# Redesigning a minibinder against dihydrofolate reductase

The target was dihydrofolate reductase from the Terrabacteria group.

Target sequence: MLSLIVAIDDNFLIGNGNNLPWYEPEDLKYFKKVTLNHAVLMGYNTYLSIINRIGKALPKRKNYVLTEKTTIEGDGIVVTNLEKLIKNYENDELFIIGGKMVYENMLNRVDKLYLTRVAGSHEGNVYFPKINFDEFKLISQNKQGNLTFEVYERKK

Starting binder: MTVEESLRAVAEALRADDVEAAAEAVEEWARLTGASGSDDDDMEDLLFALLPFGISFSDLSPELQREFRERFR

Here is the predicted structure of the unmutated complex.
């Protein structure tokens, strides 16, 4: 099962350059809780940002990295065949965690969408692609302070 | 003291390259958040929480990097 997790503001902002546009520690805790003990799939710039910021790949998760590089630093796993990877996780969750290009390329393929809404508008320049919500059914919604945690499933 | 104030104290100690002050600040952060302060994914929690303070693991001195890796083994 292919899942996507992202946090957006009211304008679908996801980033300010290589930084988050907001400080919302409860969303970072939610991200860890949802993805822990699952595989994650990301672009190289997102992987490098994680390595630089926390000194390692995300703990307790298999870190798959979409890149043309043959080797990468740390415990990340270069994806050589994306279709085979997706098939290997047909009975488990594989999480798309960014960045913008990976989100754009994978959004139409995901079965499940974990969407954190950060109330308001923020300064930044990286936006999530348009979501056709008619293709999805909202299955849970939980408001916590400035955050609303939504889970969507793709309609059959 | 709030969790944000504890994170600021960690960030200040790290910027000063003060290993003992950093260790004390990390212990206080762990106490306030209920973290063990020694688990591999506690390191993830702390360092991601430090992003707004401009702290990245790669910018830390080698001594601080060793202290983090030893503490959060």
């Amino acid at each position: 099962m292919l899942s996507l997790i992202v946090a957006i503001d009211d304008n679908f902002l996801i980033g300010n350059g290589n930084n988050l546009p907001w400080y919302e520690p409860e969303d970072l805790k939610y991200f860890k809780k949802v993805t822990l003990n699952h595989a994650v799939l990301m672009g190289y710039n997102t992987y490098l940002s994680i390595i630089n910021r926390i000194g390692k790949a995300l703990p307790k998760r298999k870190n798959y990295v979409l890149t043309e590089k043959t080797t990468i630093e740390g415990d990340g796993i270069v994806v050589t065949n994306l279709e085979k990877l997706i098939k290997n996780y047909e009975n488990d969750e594989l999480f798309i965690i960014g960045g913008k290009m990976v989100y754009e390329n994978m959004l139409n393929r995901v079965d499940k969408l974990y969407l954190t809404r950060v109330a308001g508008s923020h300064e930044g320049n990286v936006y999530f692609p348009k979501i056709n919500f008619d293709e999805f059914k909202l299955i849970s919604q939980n408001k916590q302070g400035n955050l609303t945690f939504e889970v969507y499933e793709r309609k059959k | 003291m709030t969790v944000e104030e504890s994170l600021r104290a960690v960030a200040e100690a790290l910027r000063a390259d003060d290993v003992e002050a950093a260790a004390e600040a990390v212990e206080e952060w762990a106490r306030l958040t209920g973290a063990s302060g020694s688990d591999d994914d506690d390191m993830e929690d702390l360092l991601f929480a430090l992003l707004p303070f401009g702290i990245s693991f790669s910018d830390l001195s080698p001594e601080l990097q060793r202290e983090f890796r030893e503490r959060f083994r």

All structures and binding effects were computed rather than measured.

## p.Asp40Glu/p.Leu47Ile

Both swaps lay in the binder's helix 3, where Asp40 rested on target Pro59 and Leu47 on target Ile54. Predicted affinity was greatly diminished versus the starting design, which remained the parent. Glu40 added a salt bridge to target Lys56, and Ile47 also reached target Arg53. These gains did not explain the loss, though β-branched isoleucine may have suited the helix poorly.

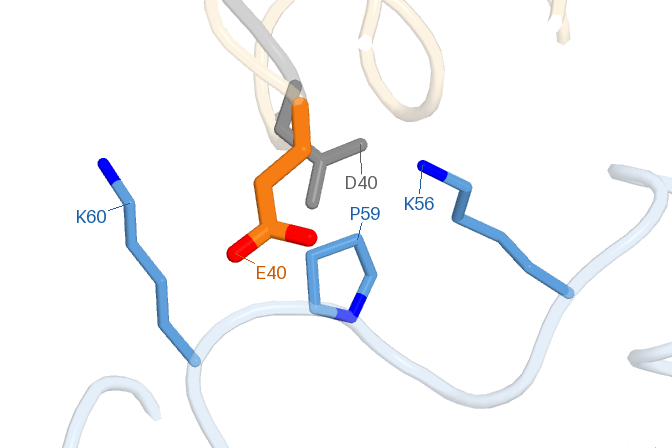
The p.Asp40Glu swap, old side chain gray and new orange, with target Lys56, Pro59 and Lys60 in blue. The close-ups each come from a single predicted structure, whose polar contacts are dashed; the discussion ignores those that don't recur across predictions.

## p.Leu47Phe/p.Phe48Tyr

Binder Leu47 touched target Ile54, while Phe48 lay against target Leu28, Ile50, Ile54 and Leu58. Incorporating the pair was predicted to boost affinity, and this variant became the parent. Phe47 stayed on Ile54, Tyr48 traded Ile50 and Leu58 for target Arg53, and binder Leu51 reached target Tyr23. Broader coverage of Ile54, or a hydroxyl suited to the patch's polar edge, could have helped.

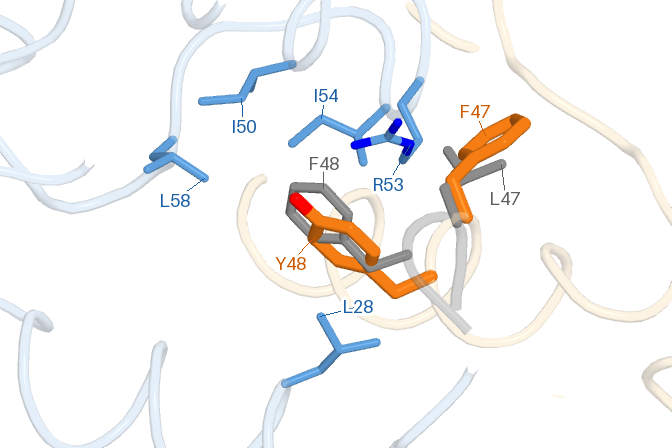
The p.Leu47Phe/p.Phe48Tyr swaps with target Leu28, Ile50, Arg53, Ile54 and Leu58.

## p.Glu44Ser/p.Phe47Asn/p.Ala49Lys

Binder Glu44 formed a salt bridge with target Arg61 and touched Lys32, Ile54 and Pro59. Phe47 covered target Ile54, and Ala49 grazed target Tyr23. Introduced together, the swaps severely compromised predicted affinity. The complex could not be modelled reliably, but removing an acid and adding lysine plausibly disfavored this basic surface.

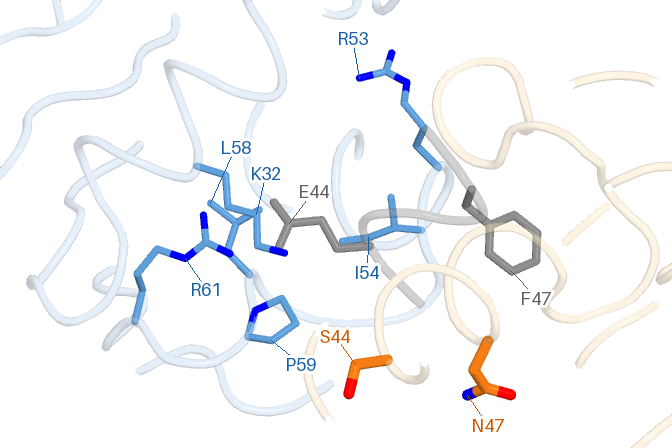
The p.Glu44Ser/p.Phe47Asn swaps, laid onto the parent's pose, with target Lys32, Ile54 and Arg61.

## p.Glu44Asp/p.Tyr48Phe/p.Phe57Tyr

Binder Glu44 paired with target Arg61, and Tyr48 touched target Leu28, Arg53 and Ile54. In a binder loop, Phe57 hydrogen-bonded backbone to backbone with target Asn52 and Arg53. Computed affinity fell far below the parent's. No dependable binding arrangement emerged, leaving it unclear which conservative swap was costly.

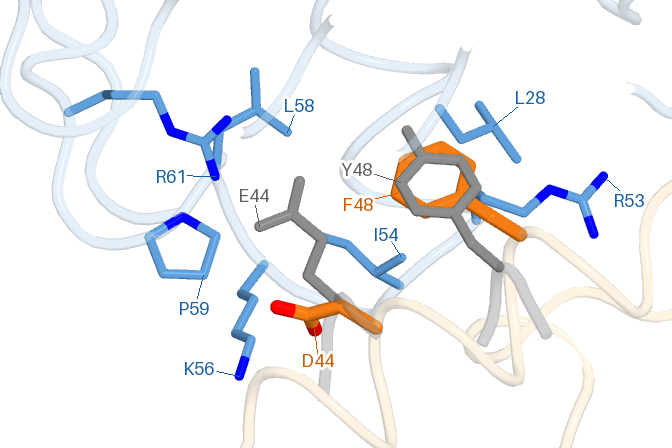
The p.Glu44Asp/p.Tyr48Phe swaps with target Leu28, Arg53, Ile54 and Arg61.

## p.Met43Gln/p.Ser58Ala/p.Glu67Phe

Binder Met43 leaned on target Lys56, Ser58 hydrogen-bonded to target Asn52, and Glu67 in helix 4 had no lasting contact. Incorporating these swaps raised predicted affinity, and all were carried forward. Gln43 hydrogen-bonded to the backbone of target Ile54, Ala58 kept the backbone bond to Asn52, and Phe67 remained unengaged. The glutamine amide offered a likely explanation, though it was not tested alone.

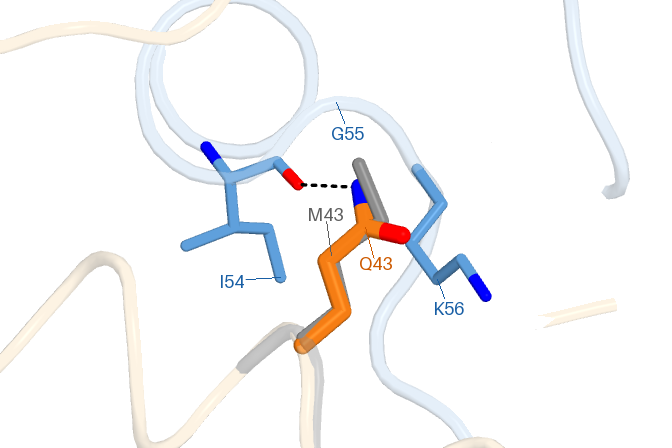
The p.Met43Gln swap beside target Ile54, Gly55 and Lys56.

## p.Phe57Glu/p.Ala58Leu

Besides their backbone bonds, binder Phe57 lay over target Ile54 and Gly55, and Ala58 against target Asn52. The swaps gave a badly compromised modelled affinity. Both new residues kept these contacts, so the cause was not evident. A charged glutamate may have been costly against the nonpolar Ile54.

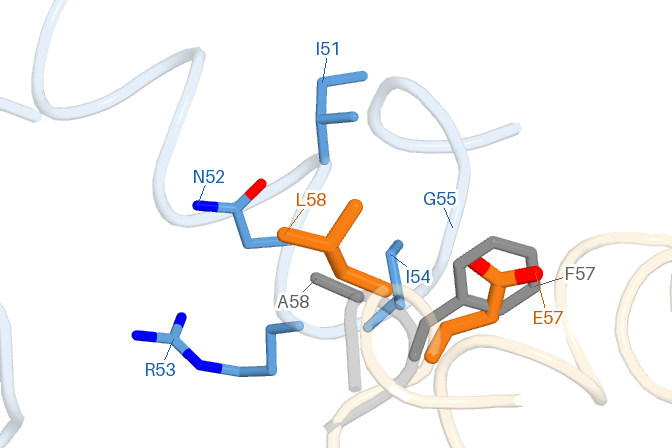
The p.Phe57Glu/p.Ala58Leu swaps along target Ile51 to Gly55.

## p.Asp40Glu/p.Gln43Phe/p.Tyr48Ile

Binder Asp40 touched target Pro59, Gln43 bonded to the target's Ile54 backbone, and Tyr48 met target Leu28, Arg53 and Ile54. Expected affinity was sharply diminished versus the parent. Glu40 bonded to the backbone of target Lys60, but Phe43 lost glutamine's hydrogen bond and Ile48 shifted to target Pro25, Leu28 and Lys29. The hold around Ile54 had probably loosened.

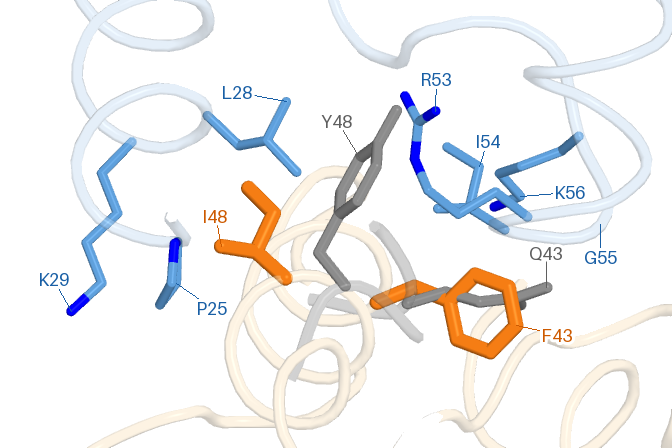
The p.Gln43Phe/p.Tyr48Ile swaps with target Pro25, Leu28, Lys29, Ile54 and Lys56.

## p.Gln43Thr/p.Ala49Ile

Binder Gln43 reached the target's Ile54 backbone and Lys56, while Ala49 only brushed target Tyr23. Incorporating the pair was predicted to reduce affinity greatly. Neither new residue made appreciable contact, and binder Tyr48 left Ile54. Threonine was probably too short for the hydrogen bond, and both β-branched residues may have destabilized helix 3.

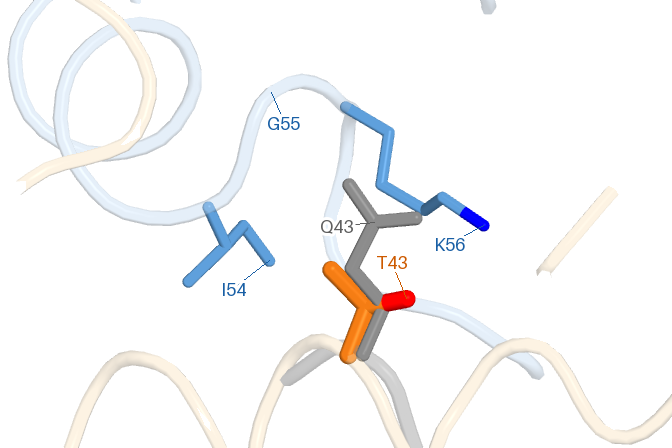
The p.Gln43Thr swap beside target Ile54, Gly55 and Lys56.

## p.Phe47Tyr/p.Pro52Ala/p.Arg73Gly

Binder Phe47 covered target Ile54, Pro52 sat on target Tyr23, and the terminal Arg73 grazed target Lys56. Introduced into the parent, the swaps compromised predicted affinity. Tyr47 kept Ile54, but Ala52 lost Tyr23, binder Gln43 left Lys56, and binder Tyr48 left target Arg53. These scattered packing losses may have added up.

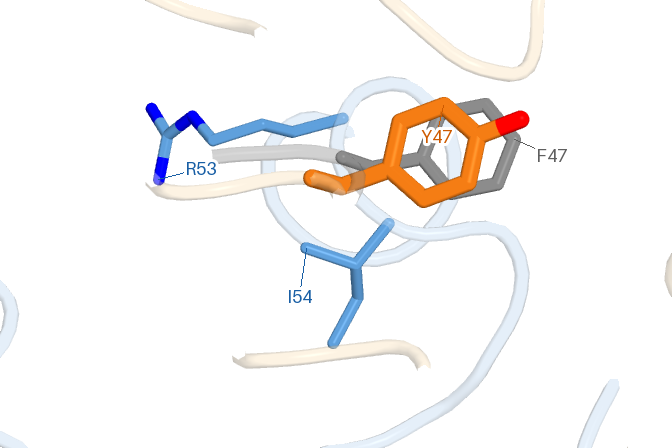
The p.Phe47Tyr swap with target Arg53 and Ile54.

## p.Asp40Pro/p.Ala49Asp

Binder Asp40 began helix 3 against target Pro59, and Ala49 scarcely met target Tyr23. Predicted affinity improved, making this variant the parent. Pro40 stayed on Pro59, while Asp49 formed a salt bridge with target Lys29. Binder Asp45 and Pro52 gained packing against target Lys32 and Pro25, respectively. Both the new charge pair and proline's rigidity, well tolerated at a helix start, could have contributed.

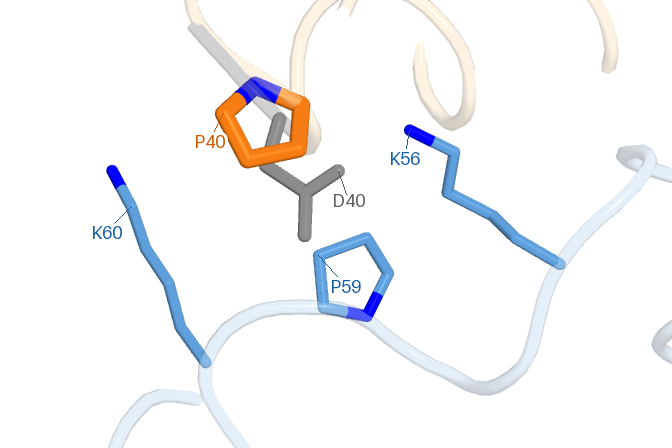
The p.Asp40Pro swap near target Lys56, Pro59 and Lys60.

## p.Glu44Trp/p.Phe72Trp

Binder Glu44 paired with target Arg61, and the Phe72 backbone bonded to target Lys56. Incorporating the tryptophans left computed affinity about the same, and the parent was kept. Trp72 preserved the backbone bond. Trp44 spread onto target Leu28, Phe31 and Leu58, while binder Asp41 took over the Arg61 salt bridge. These gains apparently offset losing the glutamate and some neighboring packing.

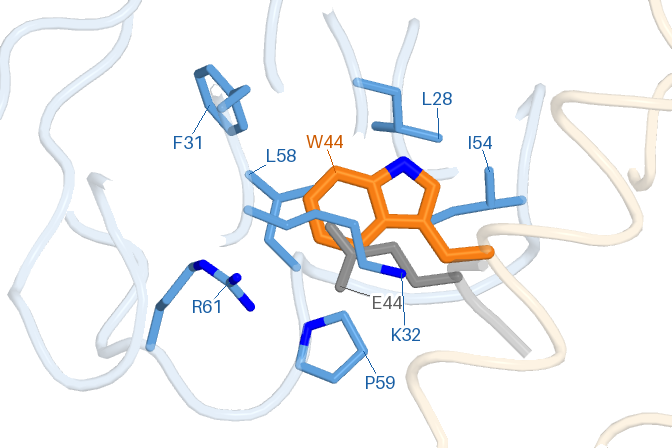
The p.Glu44Trp swap among target Leu28, Phe31, Leu58 and Arg61.

## p.Phe47Trp/p.Asp49Ser/p.Ala58Arg

Binder Phe47 touched target Ile54, Asp49 paired with target Lys29, and Ala58 adjoined target Asn52. The swaps gave a much weaker predicted affinity. Trp47 and Arg58 kept their partners, but Ser49 lost the salt bridge and binder Gln43 lost its hydrogen bond. Added bulk and a more positive charge probably both suited this surface poorly.

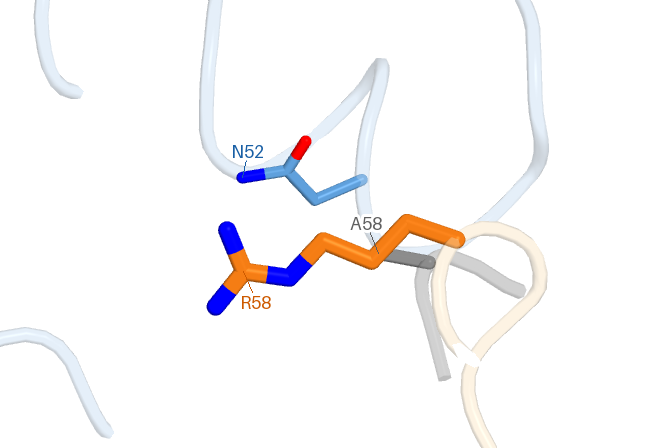
The p.Ala58Arg swap beside target Asn52.

## p.Asp45Glu/p.Pro52Lys

Binder Asp45 formed a salt bridge with target Lys32, and Pro52 rested on target Tyr23 and Pro25. Modelled affinity was roughly retained, and the parent stayed. The longer Glu45 bridged target Lys29 as well as Lys32, whereas Lys52 merely skimmed Pro25. A gain may have cancelled a loss, or neither swap mattered much.

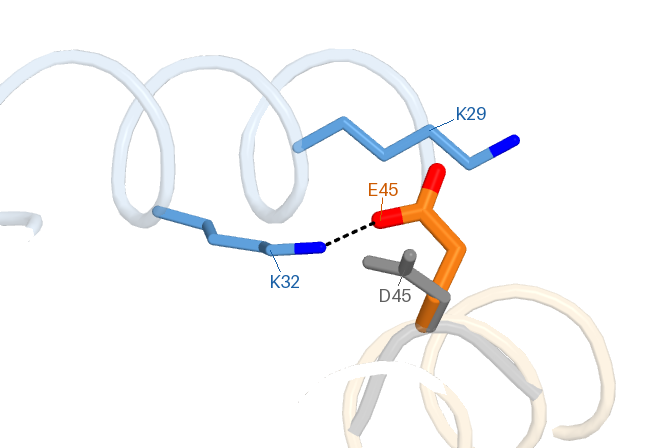
The p.Asp45Glu swap with target Lys29 and Lys32.

## p.Phe47Gln/p.Pro52Ser/p.Phe72Tyr

Binder Phe47 covered target Ile54, Pro52 met target Tyr23 and Pro25, and Phe72 bonded through its backbone to target Lys56. Incorporating these swaps was expected to reduce affinity. Gln47 and Tyr72 kept their contacts, but Ser52 hardly reached the target. The polar replacements at 47 and 52 probably matched their nonpolar partners less well.

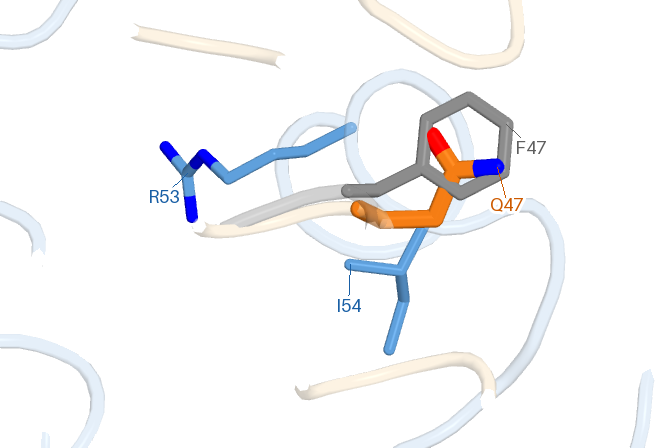
The p.Phe47Gln swap with target Arg53 and Ile54.

## p.Asp45Trp/p.Asp49Tyr

Binder Asp45 and Asp49 paired with target Lys32 and Lys29, respectively. Introduced there, the aromatic residues severely compromised predicted affinity. Trp45 lay against both lysines, Tyr49 made only glancing contact, and both salt bridges disappeared. Packing along the lysines apparently could not replace pairing with their charges.

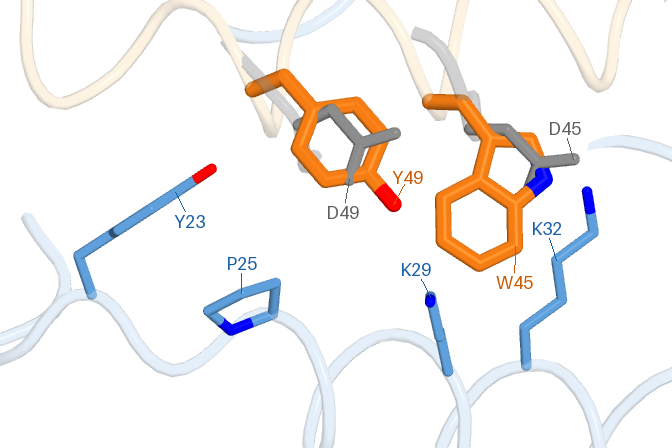
The p.Asp45Trp/p.Asp49Tyr swaps with target Tyr23, Pro25, Lys29 and Lys32.

## p.Asp41Tyr/p.Asp45Trp

Binder Asp41 formed salt bridges with target Lys32 and Lys60, and Asp45 also paired with Lys32. Computed affinity was greatly diminished versus the parent. Tyr41 touched target Lys32, Leu36 and Lys60, and Trp45 touched target Lys29 and Lys32. Neither carried a charge, which again suggested that these lysines needed acidic partners.

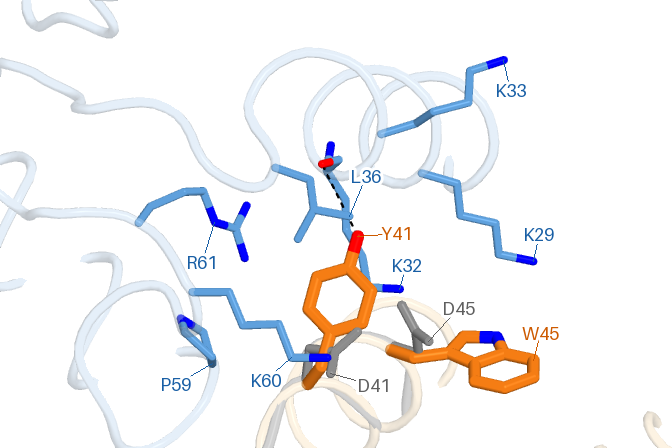
The p.Asp41Tyr/p.Asp45Trp swaps with target Lys29, Lys32, Leu36 and Lys60.

## p.Ala9Glu/p.Glu63Arg

Binder Ala9 in helix 1 and Glu63 in helix 4 had no persistent target contact. Incorporating the swaps did not appreciably alter predicted affinity, and they were not kept. The new residues also stayed off the interface, which likely explained the result.

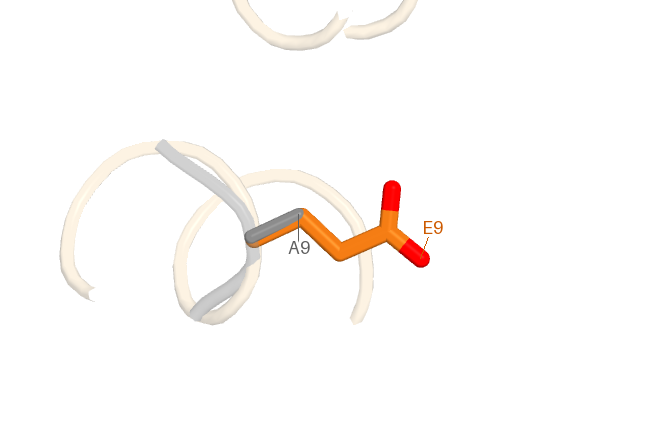
The p.Ala9Glu swap, with no target residue close enough to draw.

## p.Phe47Ile/p.Pro52Val/p.Ala58Phe

Binder Phe47 touched target Ile54, Pro52 met target Tyr23 and Pro25, and Ala58 adjoined target Asn52. Together the swaps gave a far lower predicted affinity. Ile47 added target Arg53 and Phe58 kept Asn52, but Val52 lost contact, binder Tyr48 left Arg53, and binder Glu44 left target Pro59. β-Branched residues may again have disturbed helix 3.

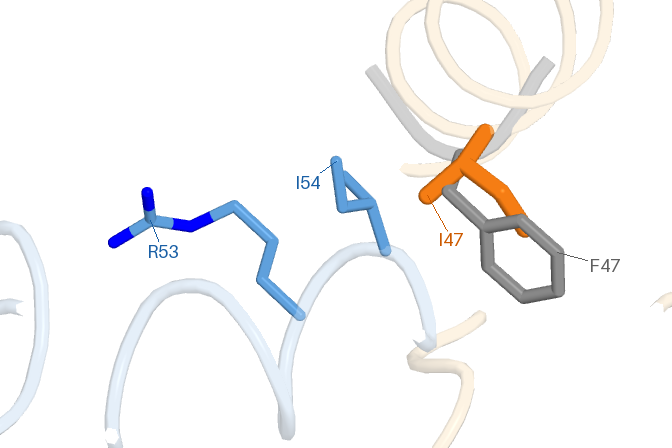
The p.Phe47Ile swap with target Arg53 and Ile54.

## The resulting design and what the target favored

The best design carried p.Asp40Pro/p.Met43Gln/p.Leu47Phe/p.Phe48Tyr/p.Ala49Asp/p.Ser58Ala/p.Glu67Phe, and its predicted affinity was far above that of the starting binder.

Final sequence: MTVEESLRAVAEALRADDVEAAAEAVEEWARLTGASGSDPDDQEDLFYDLLPFGISFADLSPELQRFFRERFR

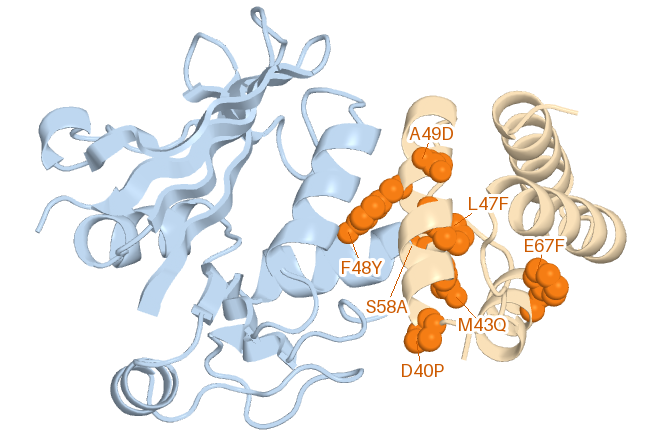
The final complex, with the target pale blue, the binder pale orange and the changed side chains as orange spheres.

The predictions favored an acidic helix 3 facing the target's basic residues: Asp41 and Asp45 at target Lys32, Asp49 at target Lys29, Glu44 at target Arg61, and Asp41 with the loop residue Asp39 at target Lys60. Glutamate was tolerated at binder position 45, as was tryptophan at 44, where it reached nonpolar residues and another acid took over the salt bridge.

Around target Ile54, they favored the binder's aromatic Phe47, Tyr48 and Phe57, with Gln43 reaching the target backbone. They also favored proline at binder positions 40 and 52, although a variant with Lys52 held level, and a small residue at 58, where the loop paired with the backbone of target Asn52.

The predictions argued against aromatic replacements for the lysine-facing acids, β-branched swaps in helix 3, polar residues at 47 and bulk at 58. Because the swaps always came in groups, each single-position preference remained an inference.